User: The target is a putative NUDIX hydrolase from Roseimaritima: MSDSDFISQLQRKLTQPLPGRESQRISMPGLTYGRHQGPAPRAARQAAVVVMLMRKEDRWMIPVTMRPLTIKHHGGQISLPGGRIEVGESSVEAALREFEEELGLSPVDPVLCGELSPLYVYASDNSVQPIVMACQYPSEPWRPDKVEVAEIIELAVEDLRRPDAWQTGIVQKPIRACGHRDVHSQISSKHSHDPVGHISYRAPGYCCSGHRVWGATGMILAELVACLP

The starting design is a nanobody: QVQLVESGGGLVQAGGSLRLSCAASGLRSSLYIMGWFRQAPGKEREFVAAIYNTGNAYYADSVKGRFTISRDNSKNTQYLQMNSLKPEDTAVYYCAALLSLRLLSDANANYWGQGTQVTVSS

Folding the sequences together gives this model.
């Protein structure tokens, strides 16, 4: 299948009713508190993320970011490039701006493929609009924003499509004291911002190139895989 | 400020042709899907045609084979070639910039032109 045929078929697929809730339900973490099957609250923050499909030789690659472990929320988690939609921006404009800020390069010859289902991320009170685009693979190295991005990871589409890519695995999160007891952890600390322990729980997601991609990113990628030609 | 400006409307006899143009200014990205909707008197606005910046085009069933949409990304301009026009094609034609063709409704348009009248006489 040529690159233009792949893009054309994906564009056509994204005009049709999306698999939405079913694909996202399969990817839902065991500890999720979100109402991602319903509409977002009207006052929810608006964010956009981009799935950027890049052709590298005979493979399609998707760049994702890993947040630094020093970030209080979502440290070490794999995310799609994206962020808050600013006043006067469309979701496409916000997704591109955040892509360029986080990855340090502008997409080469970008094309819009369409949108995936929006989802509400209850934990962060965000309504997230995923945008699917394609571009040429960059000829220069990524220049990640060192404050927001610890690492840029390129996921191969064919790895996400493998039958064994989707797995439920154990996820550990650090537990921190906030000056009062954390009910979920049953652990308290009187002296430190360092983690006092870890909580483990099962979360469905992708296992790709030694990385776990779960939560909202996993749900978005699961819907994307269901739409690929 | 984004503006979409249509031109090329007018009166034509059935079986004739018209070419509509829509120039976009202030649009910060060539990634938008460019499209046309139309509204006849007393009817709801309906999808006519749309084109991605790749050149991939989509048409309403009522116009397939008669209308051709194209775009020039360097000028942020799109064109609608309307051939074999019928009296039922009579409507105000609106240019739109869209982020999605899902549902094919005017609720998905981010920006609209003011419209241009097309009248097809018997």
């Amino acid at each position: 299948m040529s690159d233009s045929d792949f893009i054309s078929q994906l564009q056509r697929k994204l005009t049709q009713p999306l698999p939405g809730r079913e694909s996202q339900r399969i990817s839902m973490p065991g500890l999720t508190y979100g109402r991602h099957q319903g509409p977002a609250p009207r006052a929810a923050r608006q964010a956009a993320v981009v799935v950027m499909l890049m052709r590298k030789e005979d493979r399609w690659m998707i760049p994702v970011t890993m947040r630094p472990l020093t970030i209080k929320h979502h440290g070490g988690q794999i995310s799609l490039p994206g962020g808050r939609i600013e006043v006067g921006e469309s979701s496409v404009e916000a997704a591109l701006r955040e892509f360029e800020e986080e990855l340090g390069l502008s997409p080469v010859d970008p094309v819009l493929c369409g949108e995936l289902s929006p989802l509400y991320v209850y934990a962060s009170d965000n309504s997230v609009q995923p945008i699917v685009m394609a571009c040429q693979y960059p000829s220069e190295p990524w220049r990640p924003d060192k404050v927001e991005v610890a690492e840029i990871i390129e996921l191969a589409v064919e790895d996400l499509r493998r039958p064994d890519a989707w797995q439920t695995g154990i996820v550990q999160k650090p537990i921190r004291a906030c000056g009062h007891r954390d009910v979920h952890s049953q652990i308290s600390s009187k002296h430190s911002h360092d983690p006092v322990g870890h909580i483990s729980y099962r979360a469905p997601g992708y296992c790709c190139s030694g990385h776990r991609v779960w939560g909202a990113t996993g749900m978005i990628l699961a819907e994307l895989v269901a739409c690929l030609p | 400020q984004v503006q979409l400006v249509e031109s090329g409307g007018g009166l034509v006899q059935a079986g004739g042709s018209l070419r509509l143009s829509c120039a976009a200014s202030g649009l910060r990205s060539s990634l938008y899907i460019m499209g046309w909707f139309r509204q006849a008197p007393g009817k709801e606005r309906e999808f006519v045609a749309a084109i991605y910046n790749t050149g991939n085009a989509y048409y309403a069933d009522s116009v397939k084979g008669r209308f051709t949409i194209s775009r020039d990304n360097s000028k942020n301009t799109q064109y609608l070639q309307m051939n074999s026009l019928k009296p039922e094609d009579t409507a105000v034609y609106y240019c739109a910039a869209l982020l999605s063709l899902r549902l094919l409704s005017d609720a998905n348009a981010n920006y609209w032109g003011q419209g241009t009248q097309v009248t097809v006489s018997s």

How does it sit on the target?

Expert: All structures and outcomes here are computed, with no measurement to confirm them. Numbering is sequential along each chain, not by an antibody scheme.

In the binder's CDR1, Leu31 and Ile33 cover a hydrophobic target patch of Val92, Leu96, Pro110, Val111, Leu112 and Met133. CDR2 meets the target's Val111 and a helix bearing Gln11 and Arg12. CDR3 reaches Thr15 on that helix and Glu115 on a target strand.

User: What does L101E do?

Expert: Leu101 in CDR3 rests against target Thr15. The variant scores below the starting design and has no reliable pose. The site may prefer a nonpolar side chain to a charge.

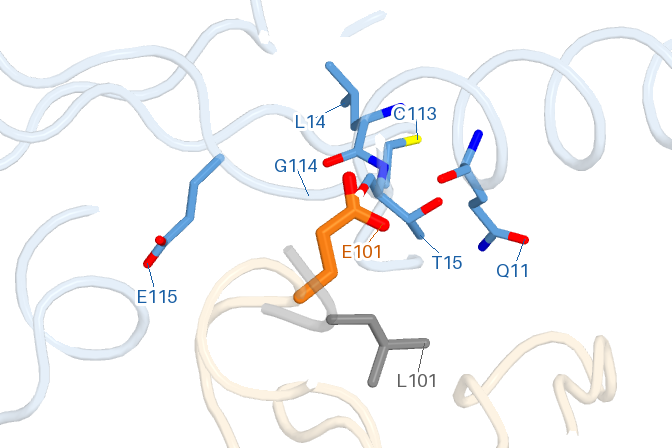
L101E overlaid on the earlier pose near target Gln11, Thr15 and Glu115, with the old side chain gray, the new one orange and target residues blue. Dashes in these pictures mark polar contacts in a single prediction; a bond that most other predictions lack is treated as absent in the text.

User: And S30Y/Y32R/N110Y?

Expert: In CDR1, Ser30 has no steady partner and Tyr32 hydrogen-bonds to target Ser90, which CDR3's Asn110 grazes. This combination scores below the starting design. Its placement is uncertain, and no single substitution can be blamed.

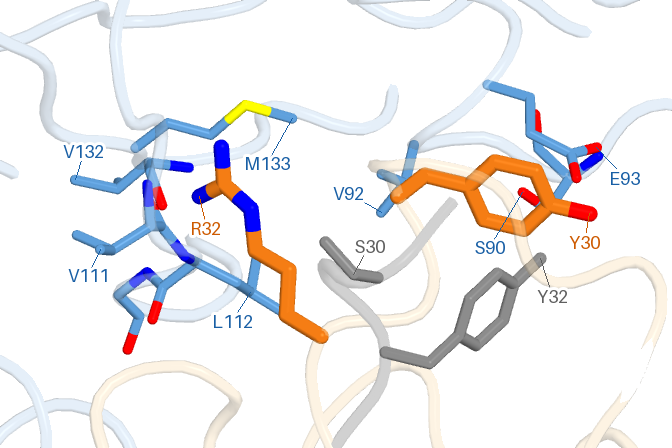
S30Y and Y32R overlaid on the earlier pose, with target Ser90, Val92 and Glu93.

User: What about S29I/L31M/Y52I?

Expert: The binder's Ser29 brushes target Leu96, its Leu31 covers the hydrophobic patch, and its Tyr52 lies against target Gln11. The result is below the starting design, with no dependable pose to explain why.

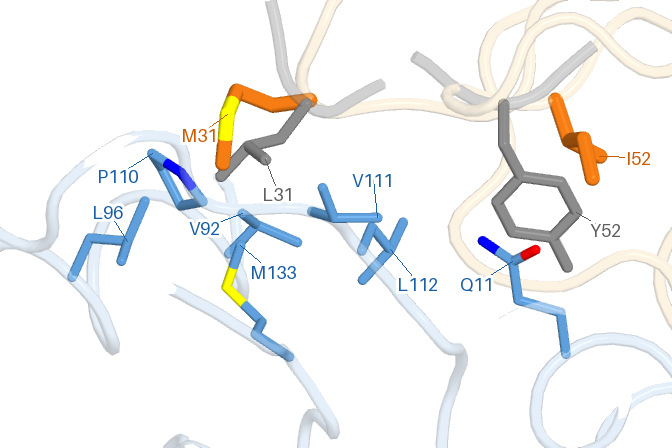
L31M and Y52I, with target Gln11, Val92 and Met133.

User: How does L101G fare?

Expert: It removes the binder side chain that meets target Thr15. The variant scores below the starting design and cannot be placed reliably. Lost packing or a looser CDR3 could be responsible.

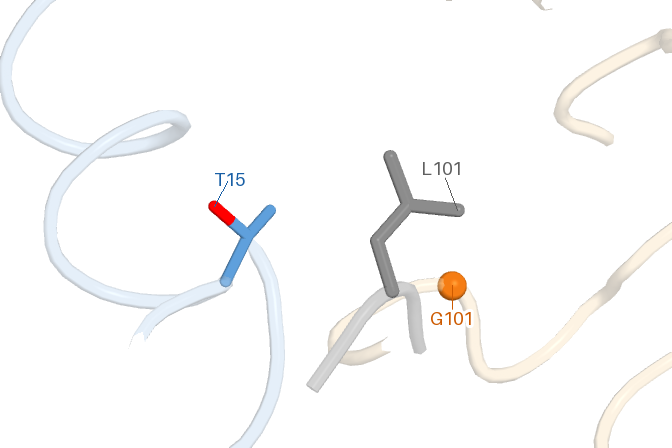
L101G beside target Thr15.

User: What happens with Y52F?

Expert: CDR2's Tyr52, against target Gln11, loses its hydroxyl. This variant scores far above the starting design and becomes the best design so far. Phe52 contacts both Gln11 and Thr15 on the target helix, and binder Tyr32 gains packing with target Ser90 and Val92, though some other contacts lapse. A purely nonpolar ring probably fits this helix face better.

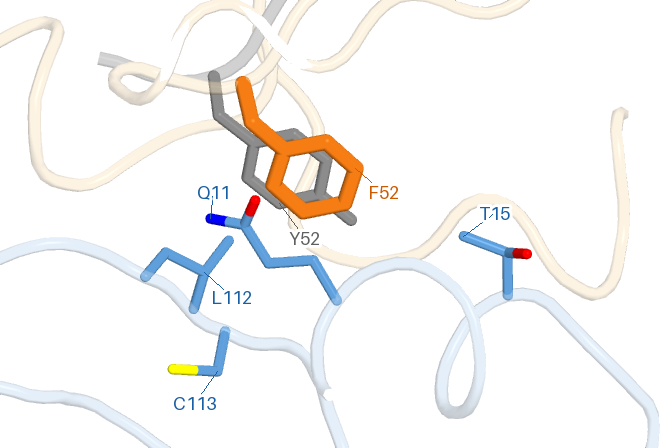
Y52F with target Gln11, Thr15 and Leu112.

User: On that background, what does R102S do?

Expert: Arg102 in CDR3 hydrogen-bonds to the target backbone at Leu14 and Glu115 and lies along Thr15, Gln16 and Leu18. Serine scores far below the best design so far. It only grazes target Glu115, presumably being too short to span helix and strand as arginine does.

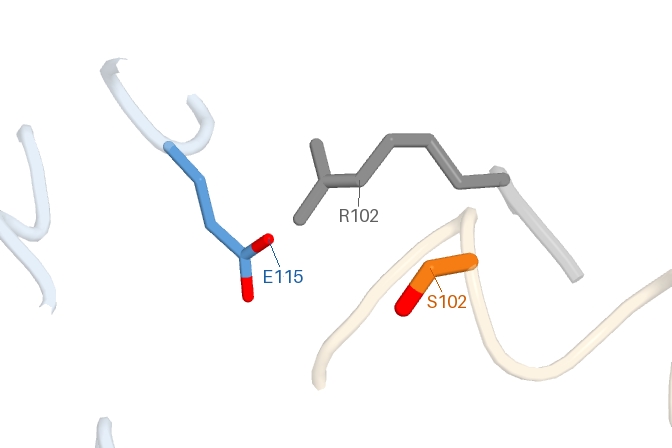
R102S near target Glu115, with the old binder overlaid on the new pose.

User: And L99R/L104R/N110D?

Expert: All are in CDR3. Leu99 touches target Val92, Leu112 and Glu115, Leu104 has no stable partner, and Asn110 meets target Ser90. The variant scores above the Y52F design, so all three substitutions are carried forward. Arg99 forms a salt bridge with target Glu115, while Arg104 remains free and Asp110 stays against target Ser90. The charge pair is a plausible cause, though this variant alone cannot separate the substitutions.

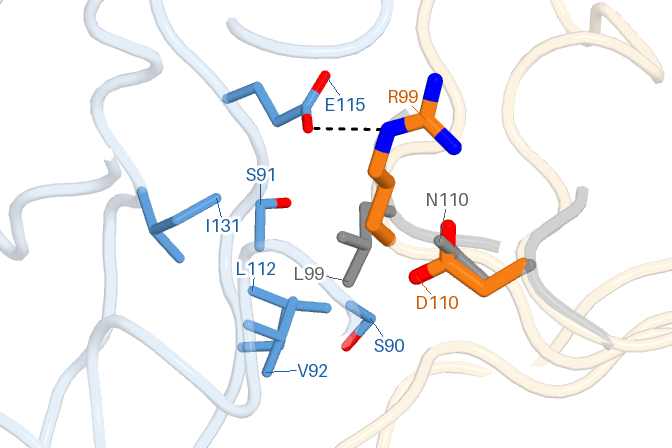
L99R and N110D, with target Ser90, Val92 and Glu115.

User: What does L101G do in this design?

Expert: Binder Leu101 still rests on target Thr15. With glycine, the design scores far below the best so far. Gly101 only skims target Leu14, Thr15 and Gly114, and binder Leu103 loses its backbone hydrogen bond to Thr15. Leucine may both supply packing and hold the loop in shape.

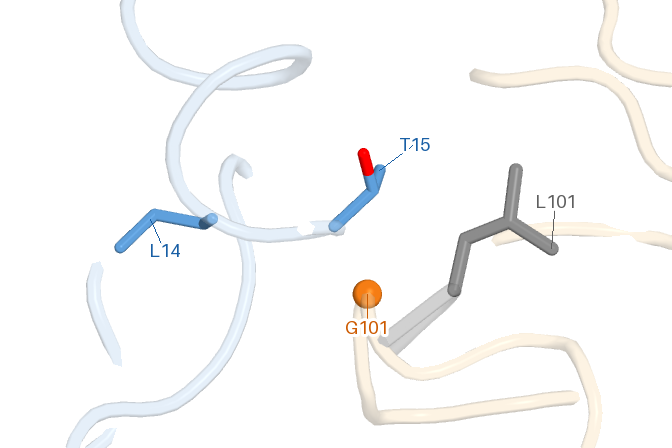
L101G with target Leu14 and Thr15.

User: How about L98S?

Expert: CDR3's Leu98 makes only glancing contact with target Leu112. The variant scores far below the best design so far and lacks a trustworthy pose. So light a contact does not explain this; the leucine may support the binder's own loop structure.

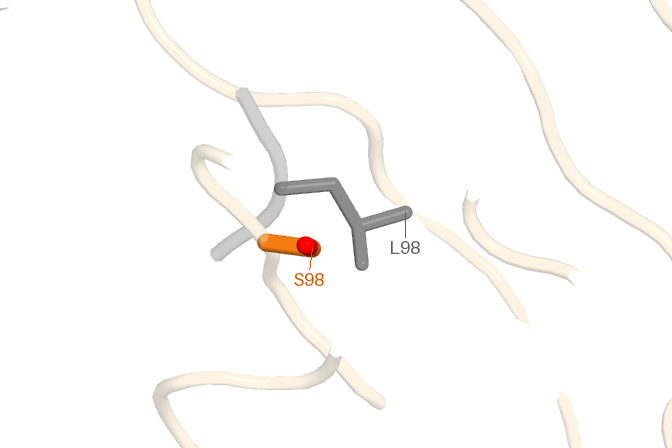
L98S, with no target residue close enough to draw.

User: What comes of T54E?

Expert: Thr54 in CDR2 hydrogen-bonds to target Gln11 and leans on Val111. Glutamate scores about level with the best design so far and is not kept. It preserves the bond to Gln11, which may be enough despite lost packing on Val111.

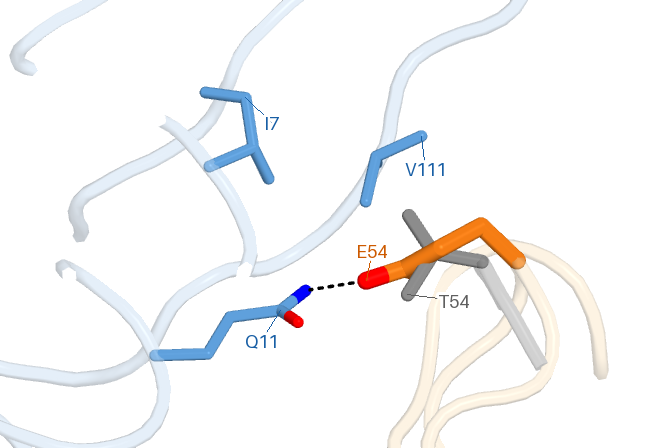
T54E with target Ile7, Gln11 and Val111.

User: And S30N?

Expert: CDR1's Ser30 just reaches target Pro110. The variant scores about the same as the best design so far, so serine stays. Asparagine makes the same faint contact, suggesting a peripheral position.

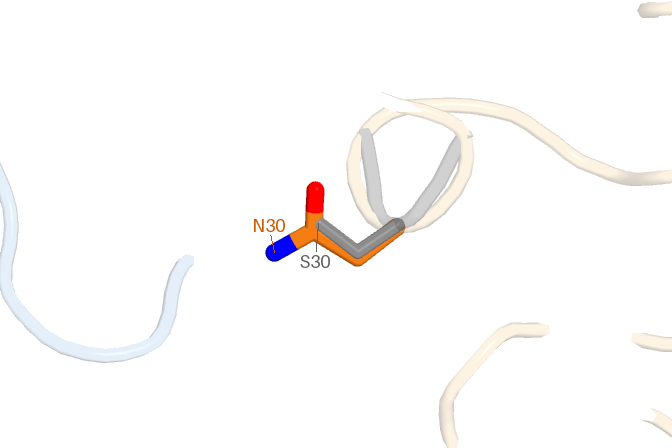
S30N, with no target residue near enough to show.

User: What does R99L do?

Expert: It restores leucine in place of the binder arginine paired with target Glu115. The reversal scores below the best design so far. Leu99 regains target Val92 and Leu112, but the salt bridge goes, as does binder Leu103's backbone bond to target Thr15. This isolates a contribution from Arg99 and suggests that charge pairing outweighs extra hydrophobic contact here.

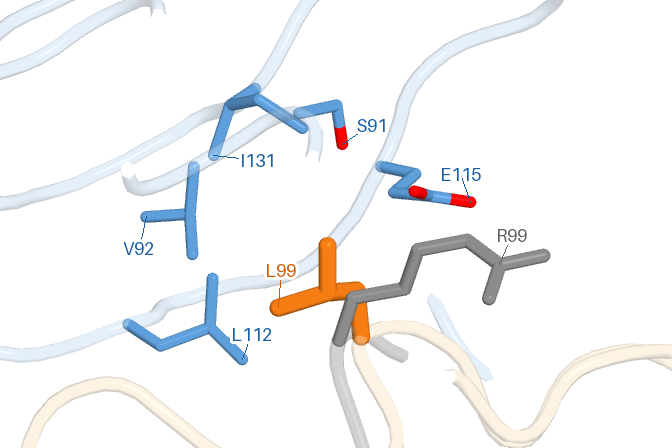
R99L with target Val92, Leu112 and Glu115.

User: What about R28T/T54E/L101G?

Expert: The binder's Arg28 brushes target Pro110, its Thr54 meets target Gln11 and Val111, and its Leu101 sits on target Thr15. Together the substitutions score far below the best design so far. Thr28 has no lasting contact, Glu54 keeps both partners, and Gly101 only grazes the target. Glycine is the likeliest cause, since L101G alone does similar harm and T54E alone is neutral.

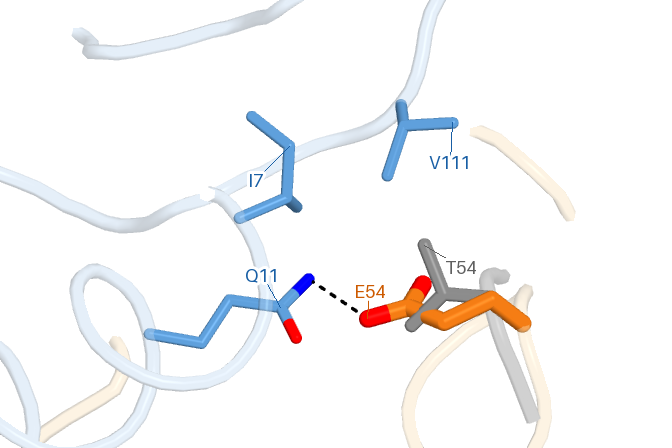
T54E from this variant, with target Ile7, Gln11 and Val111.

User: How does Y32H fare?

Expert: Tyr32 in CDR1 hydrogen-bonds to target Ser90 and Glu93 and touches Val92. Histidine scores above the best design so far and is carried forward. It gives up those hydrogen bonds and nestles against Val92 and Glu93, while binder Leu31 gains contact with target Val92, Val111 and Met133. The smaller ring may let its neighbor settle into the hydrophobic patch.

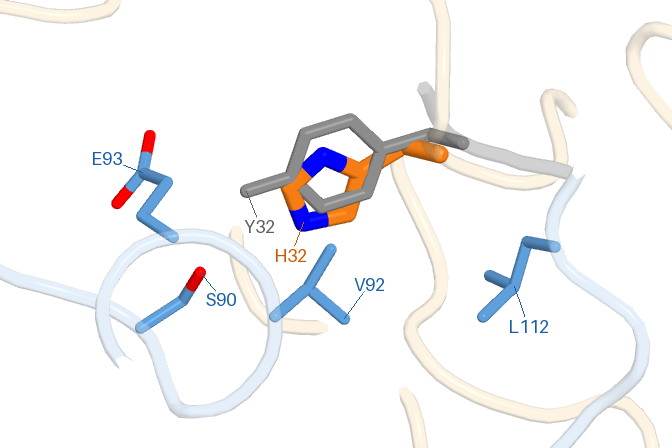
Y32H with target Ser90, Val92 and Glu93.

User: And Y111R?

Expert: The binder's Tyr111, in CDR3, lies against target Ser90 and Glu93 and hydrogen-bonds to the latter. This variant scores below the best design so far. Arg111 bonds instead to the backbone of target Gly88, forming no salt bridge with Glu93. That apparently fails to replace the ring's packing and the hydroxyl's bond.

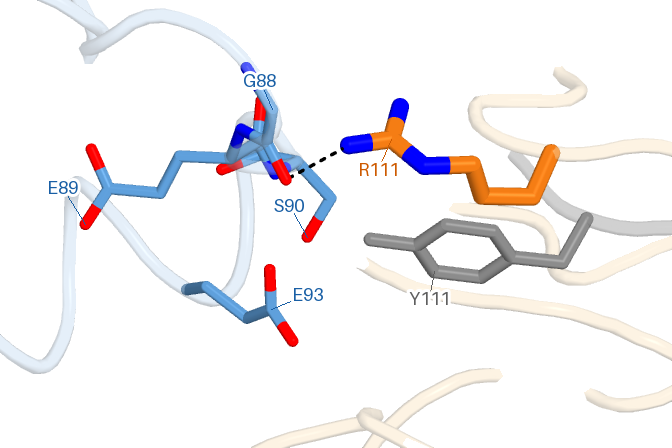
Y111R with target Gly88, Ser90 and Glu93.

User: What happens with D110W?

Expert: CDR3's Asp110 sits against target Ser90. Tryptophan scores below the best design so far. It retains that contact, and binder Arg28 even gains a salt bridge with target Glu89, so the contacts do not explain the drop. A bulky ring may suit this polar loop poorly.

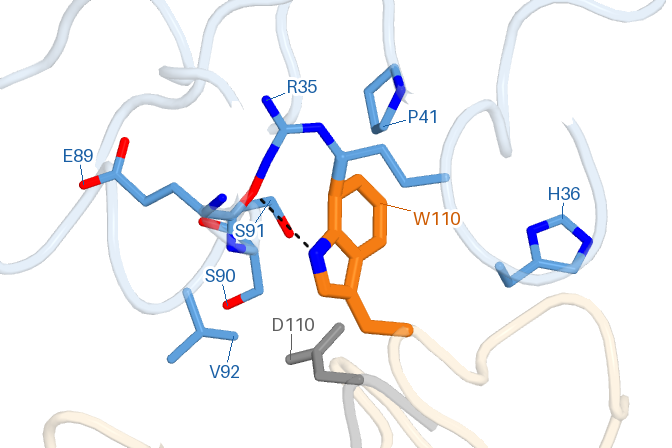
D110W with target Glu89, Ser90 and Ser91.

User: What about T54I/N56V/R99Y?

Expert: Binder Thr54 and Asn56 hydrogen-bond to target Gln11, Asn56 also bonds to target Ser8, and Arg99 pairs with target Glu115. The variant scores far below the best design so far, with no reliable pose. Isoleucine and valine cannot make side-chain hydrogen bonds, and tyrosine lacks the charge. Any of these losses could contribute.

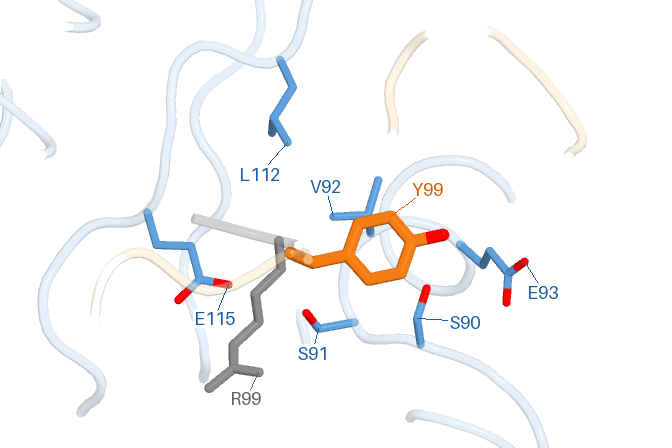
R99Y with target Val92, Leu112 and Glu115.

User: Which design is best overall?

Expert: The one carrying Y32H/Y52F/L99R/L104R/N110D, which scores far above the start and has a confidently predicted interface.

Its sequence is: QVQLVESGGGLVQAGGSLRLSCAASGLRSSLHIMGWFRQAPGKEREFVAAIFNTGNAYYADSVKGRFTISRDNSKNTQYLQMNSLKPEDTAVYYCAALRSLRLRSDANADYWGQGTQVTVSS

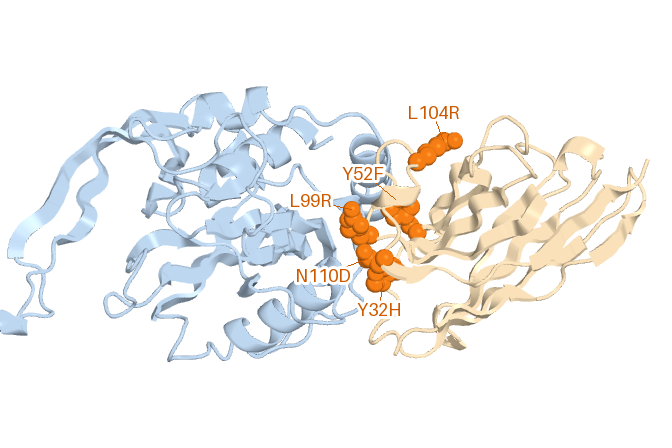
The final complex, with the target pale blue, the binder pale orange and side chains that differ from the start as orange spheres.

User: What does this target want from a binder?

Expert: The predictions favor nonpolar packing flanked by well-placed polar groups. In CDR1, Leu31 and Ile33 cover the target's hydrophobic patch, with histidine preferred to tyrosine at position 32. In CDR2, they favor phenylalanine at 52 and retain hydrogen-bonding side chains at 54 and 56, facing target Gln11 and Ser8.

In CDR3, they favor arginines at 99 and 102 to pair with target Glu115, leucine at 101 against target Thr15, and tyrosine at 111 against target Glu93. Binder Leu103 adds a backbone bond to Thr15.

The binder tolerates asparagine at 30 and glutamate at 54. The predictions argue against glycine or glutamate at 101, serine at 98 or 102, tryptophan at 110, arginine at 111, and replacing the polar side chains at 54, 56 and 99 with more hydrophobic ones all at once.